# Redesigning a minibinder against a Microbacterium nucleotidyl transferase domain

The target was a polymerase nucleotidyl transferase domain-containing protein from Microbacterium.

Target sequence: MTVATGLADEIGRDAARADALQRQARDLLLDATHRAAAAGMPQREIARIVRRSQPEVSRLLRQRPPGPLALRVSQQRQRMMDVLTKYGVTDARIFGSVATRTEGPASDIDLLIETQHVLSLGALSRLERELSTIVDSEVDVVPLRGLPDYARGRALAESVPL

Starting binder: SRERDERELRRTHRLALAYARRIFRKFAPGIEAELRRALGGREAARAFERARRPFLRHFIQVRLDDARRRIAARR

Predicted structure:
């Protein structure tokens, strides 16, 4: 099962990266559109500049834009993933205000992680510090292993893939 | 040594408790708000208190069990 499993893992990671890049592209456009509108730019002018239809610009303005932490996370995603992989993390998701697009000035970045084995508290602390350095903001890492069922379900329900 | 192992377990418990409290703080407002909407203030406060202690205990137990496994593997 080694060769087929290795290729399957590679394709899976490529697909996840492609999905993340699509989300980043949409968020960049959404953020730019909202900034232009907030500056008073008419929707027709926004559409011309961003090379989209006016109906698409209208739809974007009805959506909640990403906050600054969401944008920083998407920009640094691959560096974050490289560090997470180094610690044996098998899945990472964002939850909390970044995921729900309710960021405030005191918000931090909340990650849910799955690992093959329990990480020590020392490893968790080092992981949080490395990630915080990458995104220049406080990152709290929450292992799914260790959360009671109620809390795990709530966090997963609001979470989005990193 | 056995003394080192015992110090490690005590330190792990102290650190696990501090970490568990930080994690609970992230979930507490949502839990409290949901309980308040469902039960009313007095009942929600009691239900919230009942949820806190098992949350902390569960998290700590996972970390202590891991530390004990590592100690056993060294012996």
């Amino acid at each position: 099962m080694t060769v087929a499993t290795g290729l399957a893992d590679e394709i899976g990671r490529d697909a996840a990266r492609a999905d993340a890049l699509q989300r980043q592209a949409r968020d960049l456009l959404l953020d730019a559109t909202h900034r232009a509108a907030a500056a008073g730019m008419p929707q027709r002018e926004i559409a011309r500049i961003v090379r989209r239809s006016q109906p698409e610009v209208s739809r974007l303005l009805r959506q909640r834009p990403p906050g600054p932490l969401a944008l920083r996370v998407s920009q640094q995603r691959q560096r974050m993933m490289d560090v997470l992989t180094k610690y044996g993390v098998t899945d990472a998701r964002i939850f909390g205000s970044v995921a729900t697009r309710t960021e405030g000035p005191a918000s931090d970045i909340d990650l849910l992680i799955e690992t093959q084995h329990v990480l020590s508290l020392g490893a968790l602390s080092r992981l949080e510090r490395e990630l915080s350095t990458i995104v220049d903001s406080e990152v709290d890492v929450v292992p799914l292993r260790g959360l009671p069922d109620y809390a795990r379900g709530r966090a997963l329900a609001e979470s989005v893939p990193l | 040594s056995r003394e080192r192992d015992e110090r490690e377990l005590r330190r792990t418990h102290r650190l696990a408790l501090a970490y568990a409290r930080r994690i609970f703080r992230k979930f507490a407002p949502g839990i409290e708000a949901e309980l308040r909407r469902a039960l009313g203030g007095r009942e929600a406060a009691r239900a919230f208190e009942r949820a806190r202690r098992p949350f902390l205990r569960h998290f700590i137990q996972v970390r202590l069990d891991d530390a004990r496994r590592r100690i056993a593997a060294r012996r």

All structures here were predicted, and every binding outcome was computed from them rather than measured.

## 1. R22Y

The binder with R22Y was predicted to fall far short of its parent, the starting design. R22, in binder helix 1, had formed salt bridges with target E128 and D140. Tyrosine lay against D140 and hydrogen-bonded to it, but a neutral ring probably could not substitute for a positive charge between acidic residues.

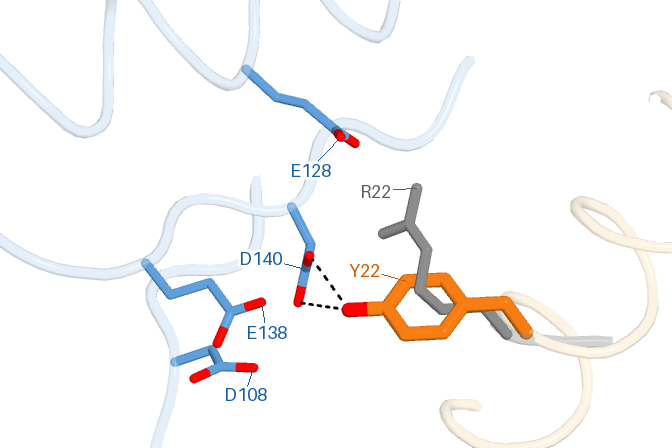
R22Y near target E128 and D140, with the old side chain gray, the new one orange and target residues blue. The close-ups each come from a single predicted structure, whose polar contacts are dashed; the description keeps to bonds found in a majority of the models.

## 2. I23K + F55L

With I23K + F55L, modelled association deteriorated sharply. Binder I23 had rested against target V142, and F55, in helix 2, against target L147, P148 and A151. The variant could not be placed reliably. Burying a lysine beside valine may have been costly, but neither replacement was isolated.

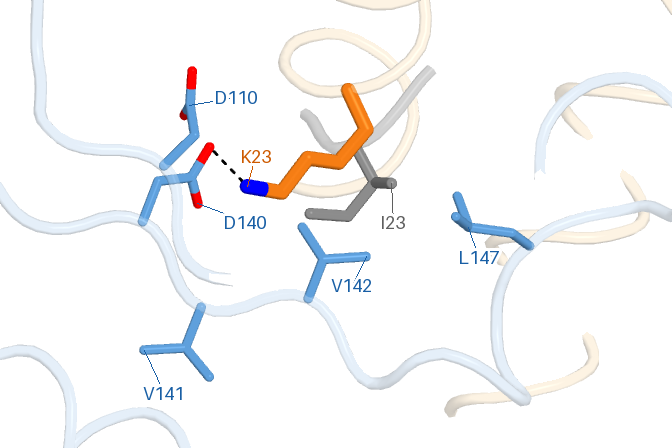
I23K near target V141, V142 and L147.

## 3. R52K + F55L

Following R52K + F55L, the target was predicted to be bound far worse. Neither residue at binder position 52 made lasting contact. Leucine at 55 kept target P148 and reached Y150 but gave up L147 and A151, while binder R63 lost target L121 and its hydrogen bond to the R145 backbone. The smaller side chain may have left this interface underfilled.

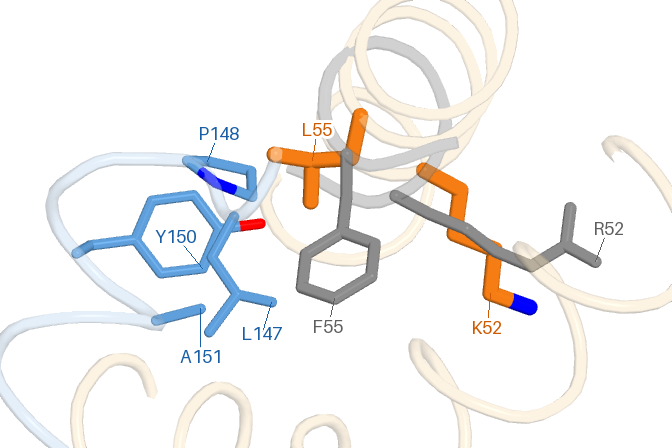
F55L + R52K, with target L147, P148, Y150 and A151.

## 4. Y19R

Carrying Y19R, the binder was expected to bind more readily, and it became the parent. In helix 1, tyrosine had touched target L121, L124 and P143 and hydrogen-bonded to the V141 backbone. Arginine kept L124, hydrogen-bonded to S125 and formed a salt bridge with E128. Its long stem and charged tip plausibly suited this border between greasy and acidic surface. Helix 2 contacts shifted too, with binder F59 reaching target L121.

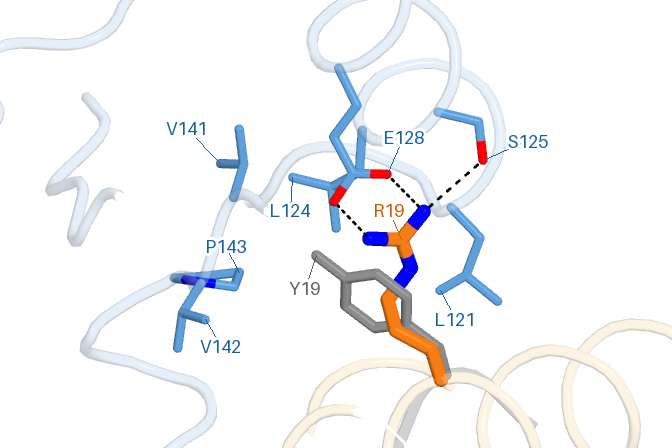
Y19R near target L124, S125 and E128.

## 5. P54I + V62Y

The P54I + V62Y variant outbound the parent in the prediction and replaced it. In helix 2, proline had made no stable contact, whereas isoleucine met target Y150, as did nearby binder A51. Tyrosine at 62 added target P143 and G146 to valine's V118 and R145. Wider coverage or removal of a helix-straining proline could explain the gain.

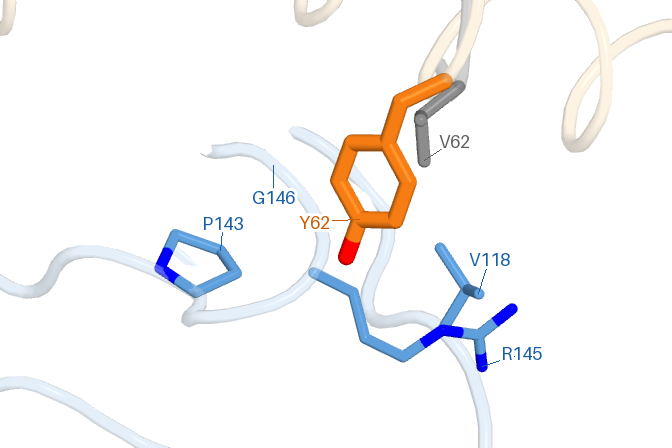
V62Y beside target V118, P143, R145 and G146.

## 6. A16L

With A16L, predicted association weakened greatly. Alanine in helix 1 had only grazed target L121. Leucine made fuller contact, but binder R22 lost its salt bridge to target E128, Y62 lost target P143, and R63 lost L121. The added bulk may have nudged the helices out of position.

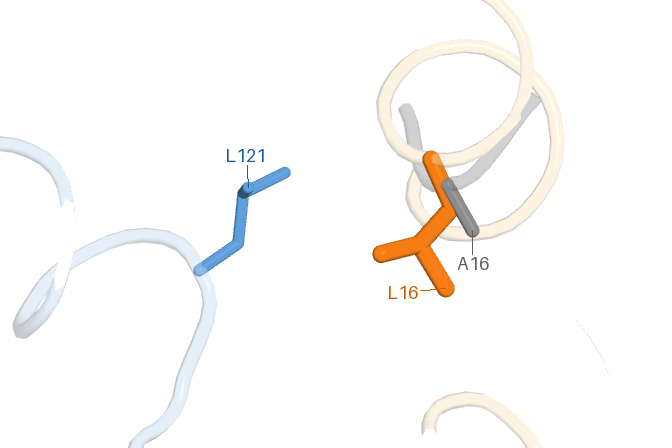
A16L beside target L121.

## 7. I23M + F55M

After I23M + F55M, the target was predicted to be bound about as well, so the parent stayed. Binder M23 kept target V142 and added L147, while M55 kept P148 and Y150 but released L147 and A151. The flexible, nonpolar methionines seemed to redistribute the coverage of this patch.

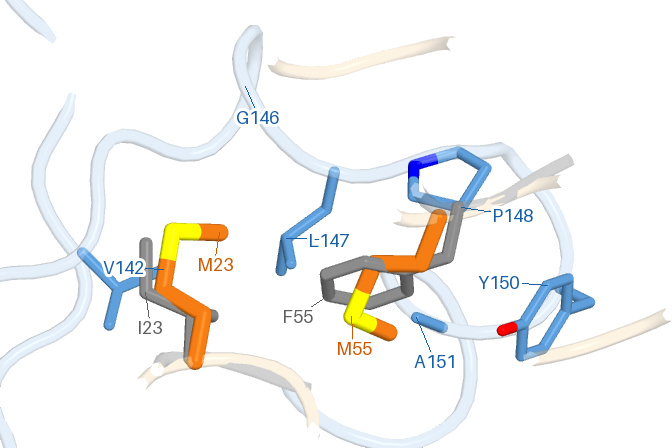
F55M + I23M near target V142, L147 and P148.

## 8. D66E

Bearing D66E, the binder was expected to bind as before, and the replacement was not kept. Both acids, late in helix 2, leaned against target V118, so the extra length found no new partner.

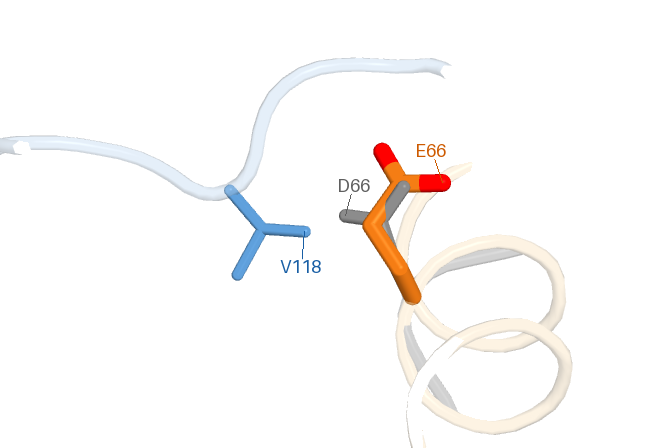
D66E beside target V118.

## 9. F55L + R63M

The binder with F55L + R63M surpassed the parent in modelled binding and took its place. Leucine retained only target P148. Methionine gave up arginine's hydrogen bond to the target L119 backbone but stayed against S120 and L121, where an uncharged chain may have fitted better. Binder K26 also gained target F95 and V142, and F27 gained R154. F55L had appeared in failed variants earlier, so its effect may have depended on its partner or the changed parent.

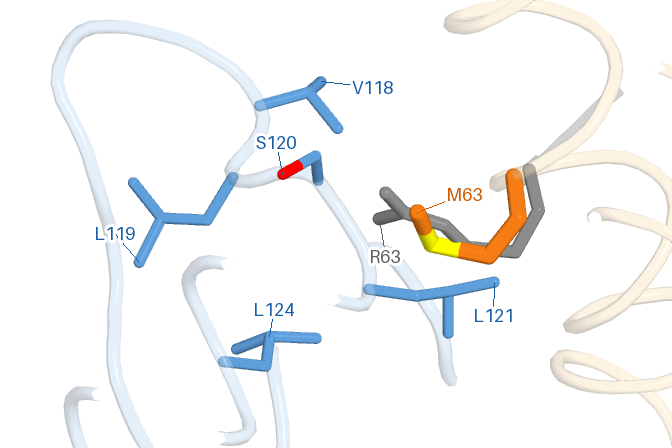
R63M near target L119, S120 and L121.

## 10. F27W + R70Q

With F27W + R70Q, computed association held, and the parent stayed. In helix 1, tryptophan kept phenylalanine's contacts with target F95, L147, A151, R154 and A155 and added a hydrogen bond to E158. Possibly offsetting this, binder K26 lost its salt bridge to target D108, and the G30 backbone its bond to R154. Binder R70 had only brushed target S120, and glutamine made no regular contact.

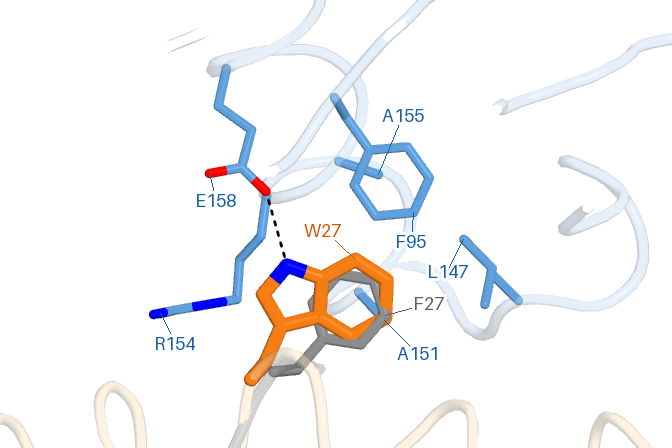
F27W among target F95, L147, A151 and E158.

## 11. R19N + A51L

Following R19N + A51L, the target was expected to be bound equally well, and neither was retained. Asparagine traded arginine's contacts with target L124, S125 and E128 for L121. Leucine at binder 51 preserved alanine's backbone hydrogen bond and contact with target Y150. The contacts did not explain the tie, but R19's salt bridge appeared dispensable here.

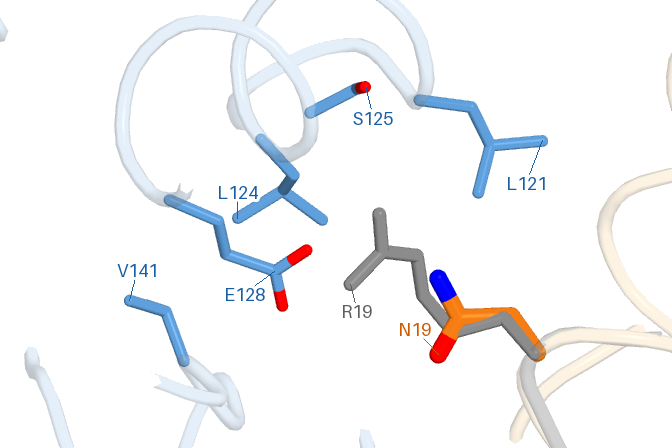
R19N near target L121, S125 and E128.

## 12. F24W + D66S

Given F24W + D66S, the binder showed similar predicted binding, leaving the parent in place. Either ring at binder 24 merely skimmed target Y150, and serine at 66 still touched V118, suggesting that this position needed no charge.

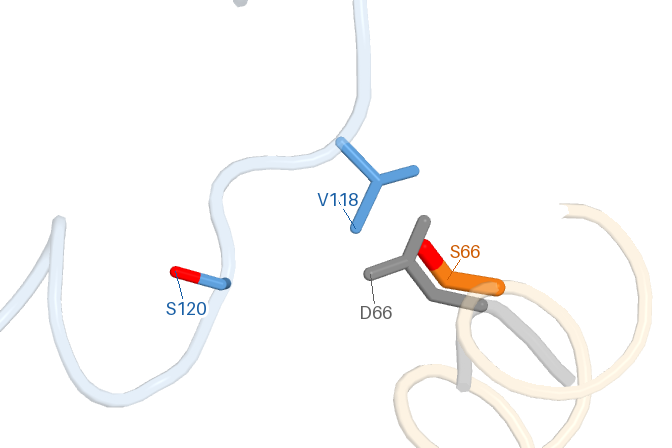
D66S near target V118 and S120.

## 13. A16R + Y62L

The A16R + Y62L variant fell far below the parent in predicted binding. No trustworthy bound arrangement emerged. Arginine might have crowded target L121, and leucine might have covered less of V118, P143, R145 and G146 than tyrosine had, but the effects could not be separated.

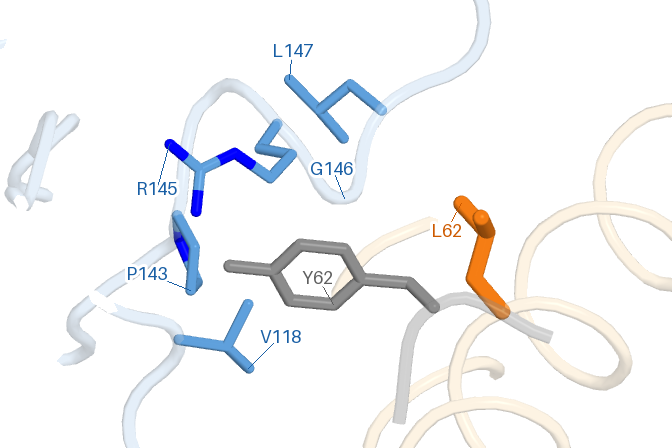
Y62L near target V118, P143, R145 and G146.

## 14. I54W + M63V

With I54W + M63V, modelled association stayed level, and the parent was kept. Tryptophan met target P148 and Y150 just as isoleucine had, while valine kept L121 and let go of S120. Both helix 2 sites seemed to tolerate different nonpolar sizes.

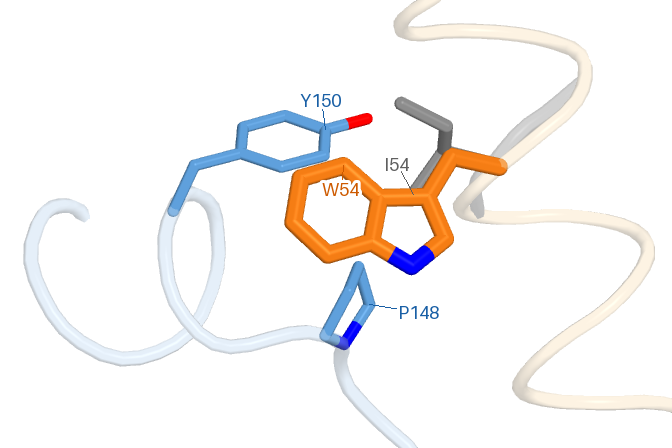
I54W beside target P148 and Y150.

## 15. F27N + F59W

After F27N + F59W, the target was predicted to be bound much less well. Asparagine exchanged the ring's broad nonpolar contacts for a hydrogen bond to target R154, and binder I23 and K26 lost contacts too. Tryptophan at 59 kept target P143 and G146 but swapped L121 for L124. Uncovering the patch around target F95 was the likelier cause, though it was not tested alone.

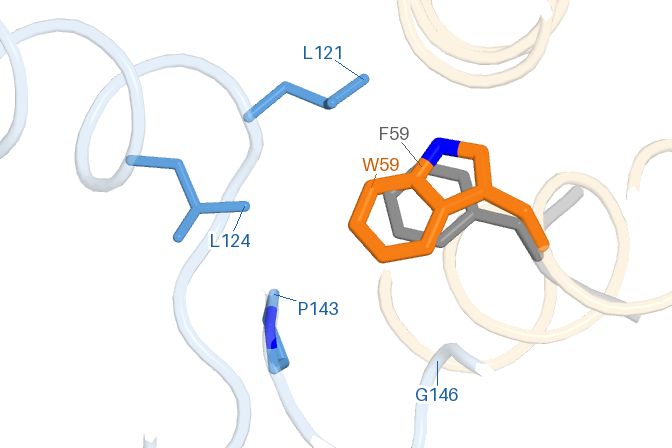
F59W near target L121, L124, P143 and G146.

## 16. A16F + A51E

With A16F + A51E in place, the binder was expected to bind less readily. Phenylalanine pressed against target L121, which binder F59 no longer reached, and binder F27 lost target R154. Glutamate preserved alanine's interactions with target Y150. Crowding at 16 again seemed plausible, although the new charge could have contributed.

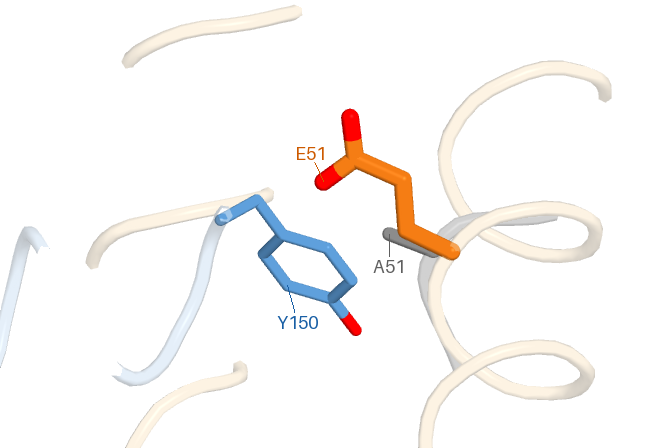
A51E beside target Y150.

## 17. R4E + Y62V

The binder with R4E + Y62V matched the parent in the prediction and was not adopted. Binder position 4 had no lasting target contact either way. Valine kept only target V118, losing P143, R145 and G146, so tyrosine's wider reach appeared unnecessary in this background.

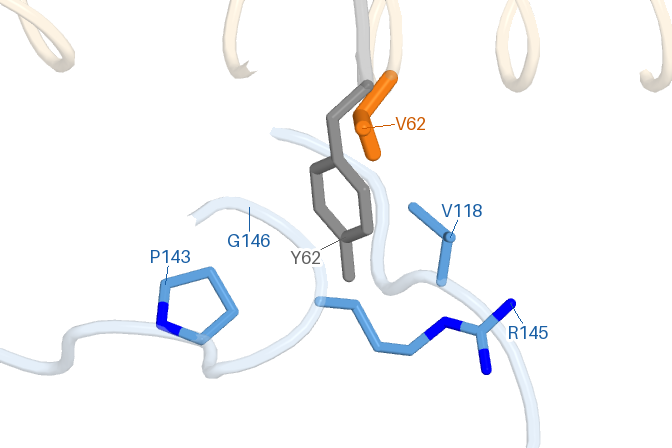
Y62V near target V118, P143, R145 and G146.

## 18. L55I + F59L

With L55I + F59L, computed association deteriorated, and the parent stood. Isoleucine added target A151 to P148. Leucine at 59 gained L147 and a backbone hydrogen bond with target G146 but lost L121 and P143, while binder F27 lost target A151 and R154. The ring at 59 may have helped seat both helices.

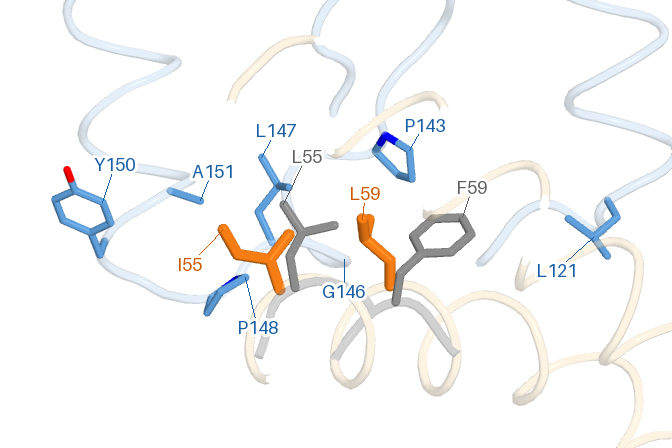
F59L + L55I near target L121, P143, G146 and P148.

## What this target wants from a binder

The best design came from variant 9 and carried Y19R + P54I + F55L + V62Y + R63M. It was predicted to bind far better than the start, with a confidently modelled interface.

Final binder: SRERDERELRRTHRLALARARRIFRKFAPGIEAELRRALGGREAARAFERARRILLRHFIQYMLDDARRRIAARR

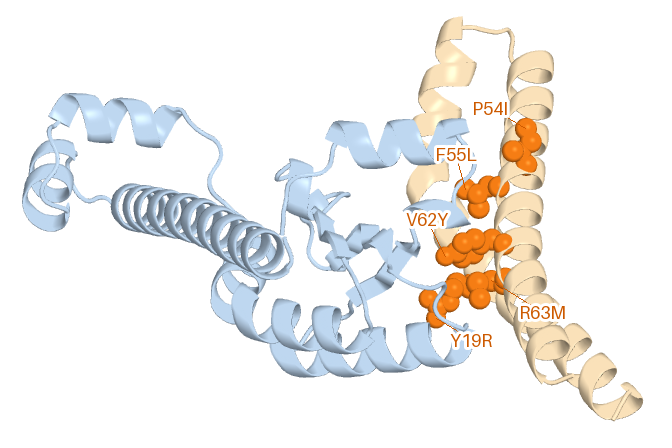
The final complex, with the target pale blue, the binder pale orange and changed side chains as orange spheres.

On helix 1, the predictions favored positive charges at binder 22 and 26, facing target D108, D110, E128 and D140. They favored a nonpolar residue at 23 against target V142 and a large aromatic at 27 over F95, L147 and A151. Arginine beat tyrosine at 19, although asparagine was tolerated alongside A51L.

On helix 2, they favored nonpolar side chains at binder 54 and 55 by target P148 and Y150, phenylalanine at 59 across L121, P143 and G146, and methionine or valine at 63 against L121. Binder H58, never varied, hydrogen-bonded to the target backbone at R145 and L147. Position 62 accepted tyrosine or valine, and 66 was permissive.

The clearest things to avoid were losing the charge at 22 and enlarging A16. Lysine at 23, asparagine at 27 and replacements of F59 also looked unfavorable, but each was tried only in a pair.